Editing a minibinder against a cysteine hydrolase family protein

The target is a cysteine hydrolase family protein from Pseudomonadota.

Target sequence: MSKALLVVDMQAGLFLTPPEPWRAGQVLERINRLADRARSAGVPVIYVQHDGEPGSELEPGCIGWQLHPGLERTGNDWVVRKTACDAFFETELKATLEKLYVTDLVVTGYATEFCVDTSIRRAASEGFNVILASDAHTTRDRPHQRAEAIVAHHNWVWGEFIQPRNPMRLQQAEEIHF

Starting binder sequence: DDDDDDEEEYKELIEPMRVALKIEKETRRSGNKELDKLAVKYFEALQDAIEEVRERMARRRRRR

Computed backbone of the complex, before any changes:
Amino acid sequence: MSKALLVVDMQAGLFLTPPEPWRAGQVLERINRLADRARSAGVPVIYVQHDGEPGSELEPGCIGWQLHPGLERTGNDWVVRKTACDAFFETELKATLEKLYVTDLVVTGYATEFCVDTSIRRAASEGFNVILASDAHTTRDRPHQRAEAIVAHHNWVWGEFIQPRNPMRLQQAEEIHF
Amino acid sequence: DDDDDDEEEYKELIEPMRVALKIEKETRRSGNKELDKLAVKYFEALQDAIEEVRERMARRRRRR
Repeated sequence: MSKALLVVDMQAGLFLTPPEPWRAGQVLERINRLADRARSAGVPVIYVQHDGEPGSELEPGCIGWQLHPGLERTGNDWVVRKTACDAFFETELKATLEKLYVTDLVVTGYATEFCVDTSIRRAASEGFNVILASDAHTTRDRPHQRAEAIVAHHNWVWGEFIQPRNPMRLQQAEEIHF
Repeated sequence: DDDDDDEEEYKELIEPMRVALKIEKETRRSGNKELDKLAVKYFEALQDAIEEVRERMARRRRRR
């Protein structure tokens, strides 16, 4: 087995606090379809859950911290907790992937220009083959740019990303096979 | 159809979850621990209901 599905920070506080992320419902459904296909092929599904600071919306134990209630999860799925944008930073993610003999990561989630971008660049430098589900990550409007443009720009950047031995690949969610 | 009914039920359950989230944020700020616990319990009950709806939707997709 060589693939895993990584679902980054799909949490209630990030998705249910208005205004919602760009195409939030569509991204959620694409992630659920990917997860179902992964499980049907015996491929691990790993949810990354961000632990926010005390008092913040993502503080452990509060409603906002909970994984998105619309995610179709199973008891056999993995959950990895993190405190930085980088999902590998001081987490069990690398060890879990190595234990499962994972070489290829299909990456989805929130937010495109923060935790998704940071984690895939880290994964590429760690030697993983990164596959971006190009329509299964999202963000919000930011001070200088609209969410749709941020998503499009980052997909373009990742497709051009210089990683000699393990270049990043982009695929639409429905075209990803496990 | 059944897909439309399940999607509508999901949407109907999501809005109360947004309310629970808002209430919890306000009660944490005010320090009302009892009301905060009630908001969390309410969210958890909604979560269980949503899981049931999502399971029905998943079963229907497998039959297609």

All structures and binding effects described here are computed predictions, not laboratory measurements.

Round 1 makes A39N in the starting design, our first template. The predicted effect on binding is strongly negative. Ala39, in the binder's second helix, only grazes the target's Ile63, and asparagine does the same. The binder's Ile14 and Met17 even gain contact with target Leu16, so the contacts do not explain the loss. Asparagine suits helices less well than alanine and may unsettle the binder itself.

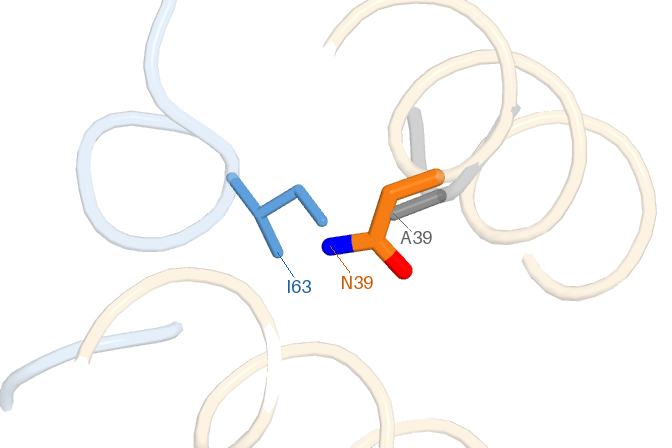
A39N beside target Ile63, with the old side chain gray, the new one orange and the target blue. Throughout, dashed lines are the polar contacts of just the one model drawn; the text goes by what most predictions agree on, which may be fewer bonds.

In round 2, E24K/A58V is predicted to strongly disfavor binding. In the template, Glu24 on the first helix lies against target Cys62 and Ile63 and hydrogen-bonds to the Ile63 backbone, while Ala58 on the second just brushes target Glu72. The variant cannot be placed reliably on the target, so its contacts are unknown. The charge reversal at 24 is the likelier cause, since that position has more to lose.

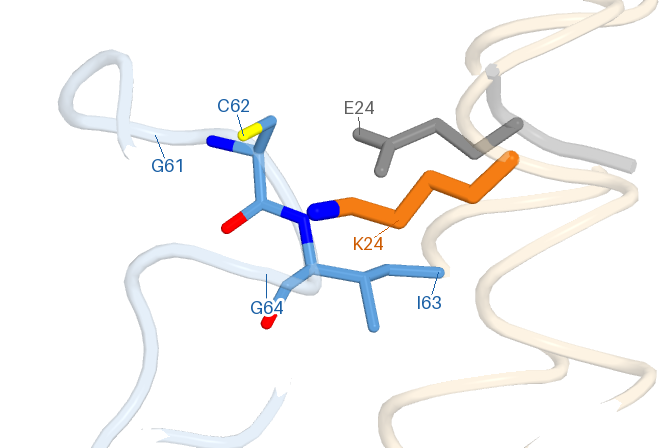
E24K, laid onto the template's pose, near target Cys62 and Ile63.

Carrying L21N/E24R/F43Y/A58Q, the round 3 binder is greatly impaired in predicted binding. Besides changing positions 24 and 58 again, this alters the binder's Leu21, which touches target Leu16 and Ile63, and Phe43, which touches target Ile63 and Gln66. No dependable bound arrangement emerges. Three neighbors of a hydrophobic target residue change at once, which may spoil the fit around it, but no single edit can be blamed.

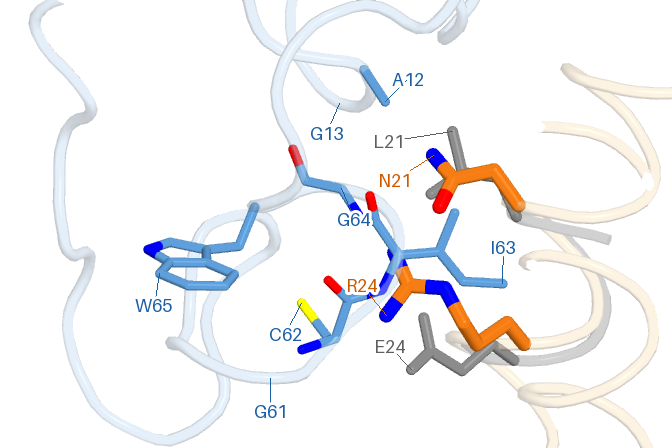
L21N/E24R, laid onto the template's pose, with target Ala12, Cys62 and Ile63.

Round 4 brings R18Y/R28F/V40L/F43K, and the modelled hold on the target is far looser. On the template's first helix, Arg18 forms a salt bridge with target Glu20, and Arg28 with target Glu59. They also hydrogen-bond to the target backbone at Leu16 and Ser56, respectively. The variant's position is uncertain, but aromatic replacements cannot form those salt bridges, and lysine at 43 would bring a charge toward target Ile63. Either could matter more than replacing the binder's Val40, which hardly reaches Ile63.

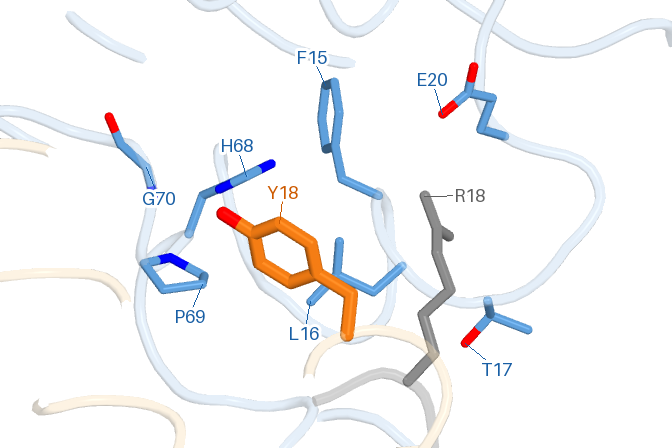
R18Y, laid onto the template's pose, near target Leu16 and Glu20.

With E24A/R54K in place in round 5, predicted binding is much weaker than for the template. Alanine is probably too short to keep the contacts of the binder's Glu24. Arg54, on the binder's second helix, pairs with target Glu29 and Glu72, and lysine keeps its charge but offers fewer hydrogen bonds. With no trustworthy complex to inspect, either edit could be responsible.

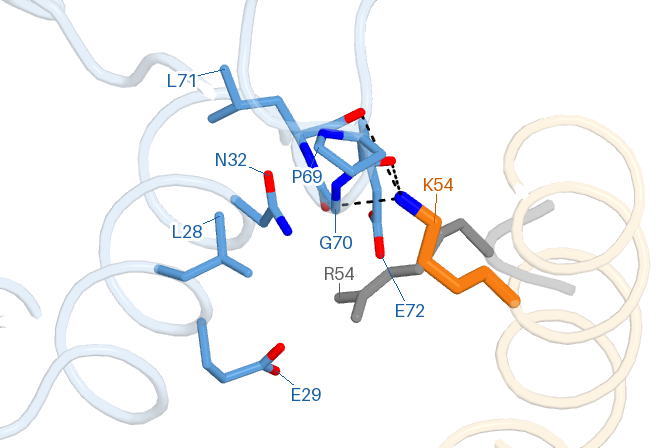
R54K with target Glu29, Gly70 and Glu72.

In round 6, the F43Y variant gains predicted affinity. Phe43 touches target Ile63 and Gln66, whereas tyrosine rests on Ile63 alone. Elsewhere, the binder's Gln47 gains a hydrogen bond to target Gln66, its Arg54 gains one to the backbone of target Gly70, and its Leu21 moves from target Leu16 to Ala12. The added hydroxyl has no evident target partner, so the benefit may come from a small reseating of the binder. F43Y joins the template. Notice that it was also present in round 3: a failed combination can hide a useful edit.

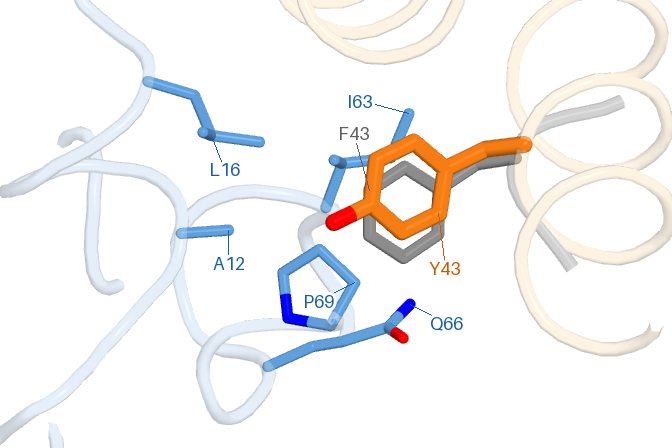
F43Y with target Ile63, Gln66 and Pro69.

Round 7 tries L21K/A58N, and the computed effect on binding is strongly negative. The template's Leu21 sits against target Ala12 and Ile63, both nonpolar, while its Ala58 remains marginal. The variant finds no convincing placement. Burying a charged lysine is a plausible cost, and the polar asparagine at 21 in round 3 fits the same reading, although neither was tested alone.

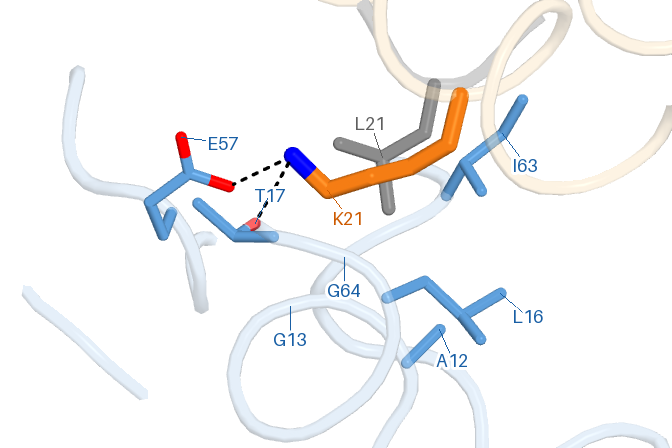
L21K among target Ala12, Leu16 and Ile63.

In round 8, E24R/Y43K/R54I/R61H is expected to disfavor binding heavily. The edits replace two binder residues that meet target Ile63, along with both arginines that pair with target Glu72. Of these, Arg54 also pairs with target Glu29, and Arg61 with target Asp36. The new complex is too uncertain to read, but losing aromatic packing and charge pairing together is probably too much.

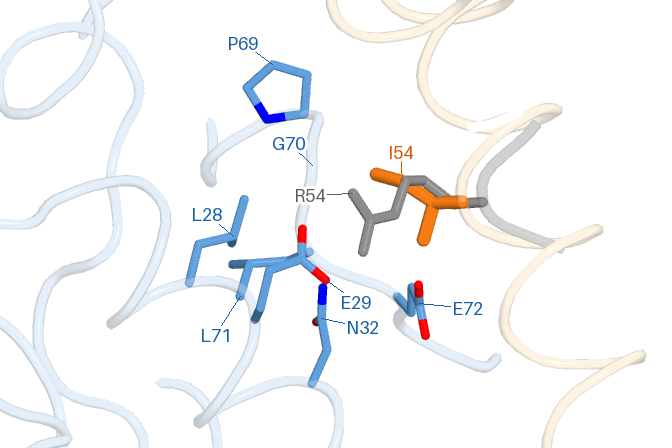
R54I, laid onto the template's pose, near target Glu29 and Glu72.

Carrying E7R, the round 9 binder is severely impaired in predicted binding. Neither side chain at this first-helix position makes lasting contact with the target. However, the binder's Arg54 loses its salt bridges to target Glu29 and Glu72, and its hydrogen bond shifts from the backbone of target Gly70 to that of Leu71. The new positive charge may displace Arg54, so that the edit acts on the interface indirectly.

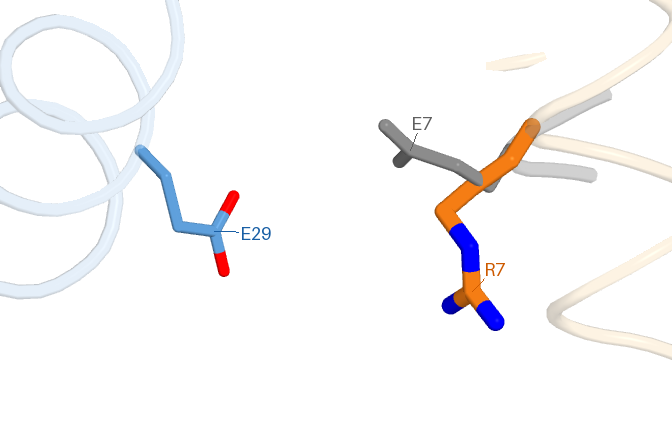
E7R with target Glu29.

Round 10 makes E44N, and the modelled hold is neither tighter nor looser. Glu44, on the binder's second helix, has no steady partner on the target, while asparagine hydrogen-bonds to target Gln66. The binder's Gln47 loses its own bond to Gln66, so one bond seems simply to replace another. The template is unchanged.

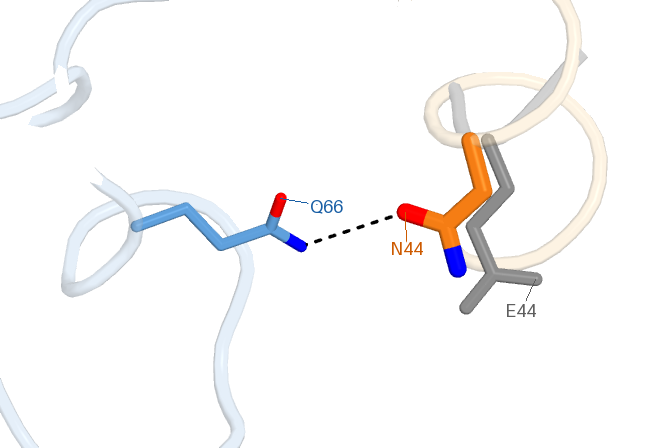
E44N beside target Gln66.

With E24Q in place in round 11, predicted binding is about the same as for the template. Glutamine reproduces the packing against target Cys62 and Ile63 and the backbone hydrogen bond, though the bond from binder Gln47 to target Gln66 disappears. This suggests that shape and hydrogen bonding matter more at 24 than negative charge. The edit is not adopted here.

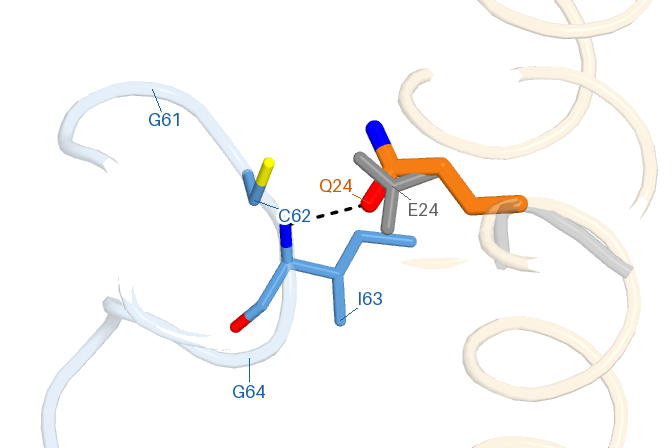
E24Q with target Gly61, Cys62, Ile63 and Gly64.

In round 12, the E44N/D48V variant gains computed affinity. The binder's Asn44 again takes over target Gln66, but now its Gln47 settles against target Pro69 and hydrogen-bonds to that residue's backbone. Neither aspartate nor valine at 48 steadily touches the target. Because E44N alone was neutral, D48V appears to make the difference, alone or in partnership, perhaps by influencing neighboring Gln47. Both edits enter the template.

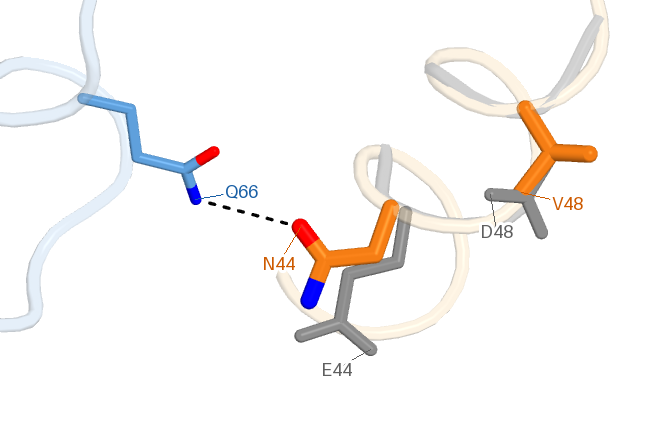
E44N/D48V with target Gln66.

Round 13 combines E24Q/T27A/V40L/R54L, and the predicted effect on binding is positive. In the binder, Gln24 keeps the glutamate's contacts, and position 27 stays off the interface. Val40, which by now rests on target Ile63, becomes a leucine that only skims target Gly61, Ile63 and Gln66. Leu54 gives up the arginine's salt bridges and hydrogen bond but still lies against target Gly70 and Glu72. Those polar contacts thus seem dispensable in this setting, though the contacts do not explain the gain or single out an edit. All four are carried forward.

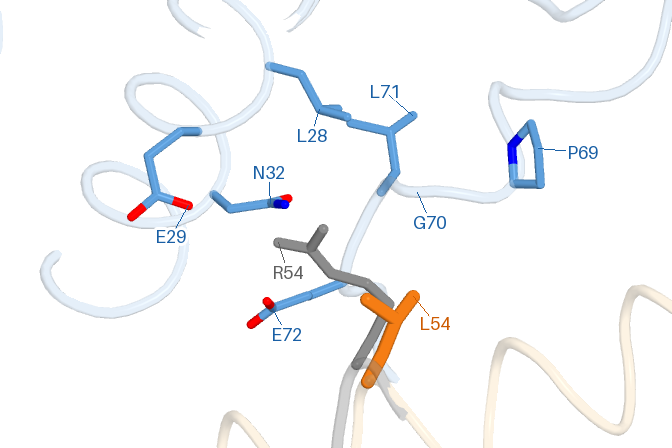
R54L with target Glu29, Gly70 and Glu72.

In round 14, R28Q/Y43T is predicted to disfavor binding sharply. The template's Arg28 engages target Glu59 and the Ser56 backbone, and its Tyr43 now covers target Ile63 and Gln66. No reliable placement is found for the variant. Glutamine lacks the charge for a salt bridge and threonine is much smaller than a ring, so both may contribute.

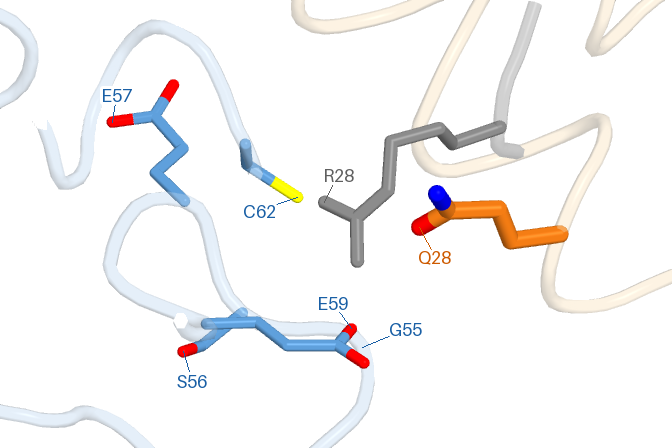
R28Q near target Ser56, Glu57 and Glu59.

Carrying M17A/K25R/L40I/L54Q, the round 15 binder is impaired in predicted binding. Its Met17 rested on target Pro69, while alanine merely brushes target Leu16. The other binder edits look harmless: Arg25 keeps the salt bridge to target Glu57 and adds a hydrogen bond to target Thr17, Ile40 meets target Ile63, and Gln54 bonds to the backbone of target Gly70 while still touching Glu72. The binder's Tyr43 also reaches Pro69. Lost nonpolar packing at 17 or 54 may outweigh these additions, and the template stays.

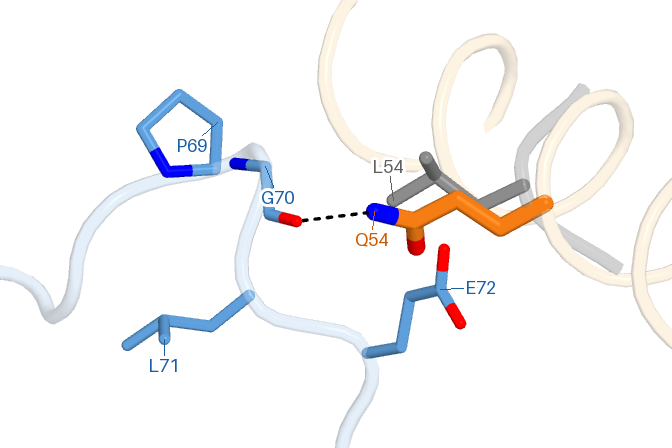
L54Q with target Pro69, Gly70, Leu71 and Glu72.

The best design comes from round 13 and carries E24Q/T27A/V40L/F43Y/E44N/D48V/R54L. It is predicted to bind far better than the starting design, with a confidently modelled interface.

Final binder sequence: DDDDDDEEEYKELIEPMRVALKIQKEARRSGNKELDKLALKYYNALQVAIEEVLERMARRRRRR

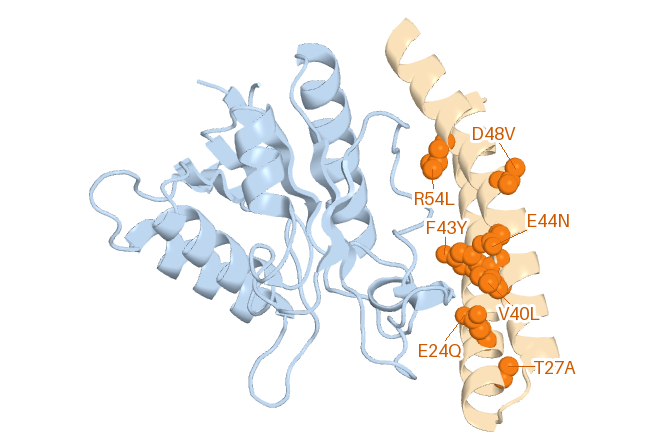
The final complex, with the target pale blue, the binder pale orange and the side chains that differ from the start as orange spheres.

The predictions favor a binder that surrounds target Ile63 with a nonpolar residue at 21, glutamate or glutamine at 24, and an aromatic ring at 43, preferably tyrosine. Target Pro69 and Gly70 form another packing site, covered by the binder's Tyr10, Ile14, Met17, Ile50 and Leu54. Amides at 44 and 47, accompanied by valine at 48, supply hydrogen bonds to target Gln66 and the Pro69 backbone. Positive side chains at binder positions 18, 25, 28 and 61 meet target Glu20, Glu57, Glu59 and Glu72, respectively.

The clearest things to avoid in the binder are asparagine at 39 and, at least alongside Arg54, arginine at 7. On the weaker evidence of combined edits, the predictions also disfavor polar residues at 21, positive residues or alanine at 24, and losing either the ring at 43 or the arginine at 28.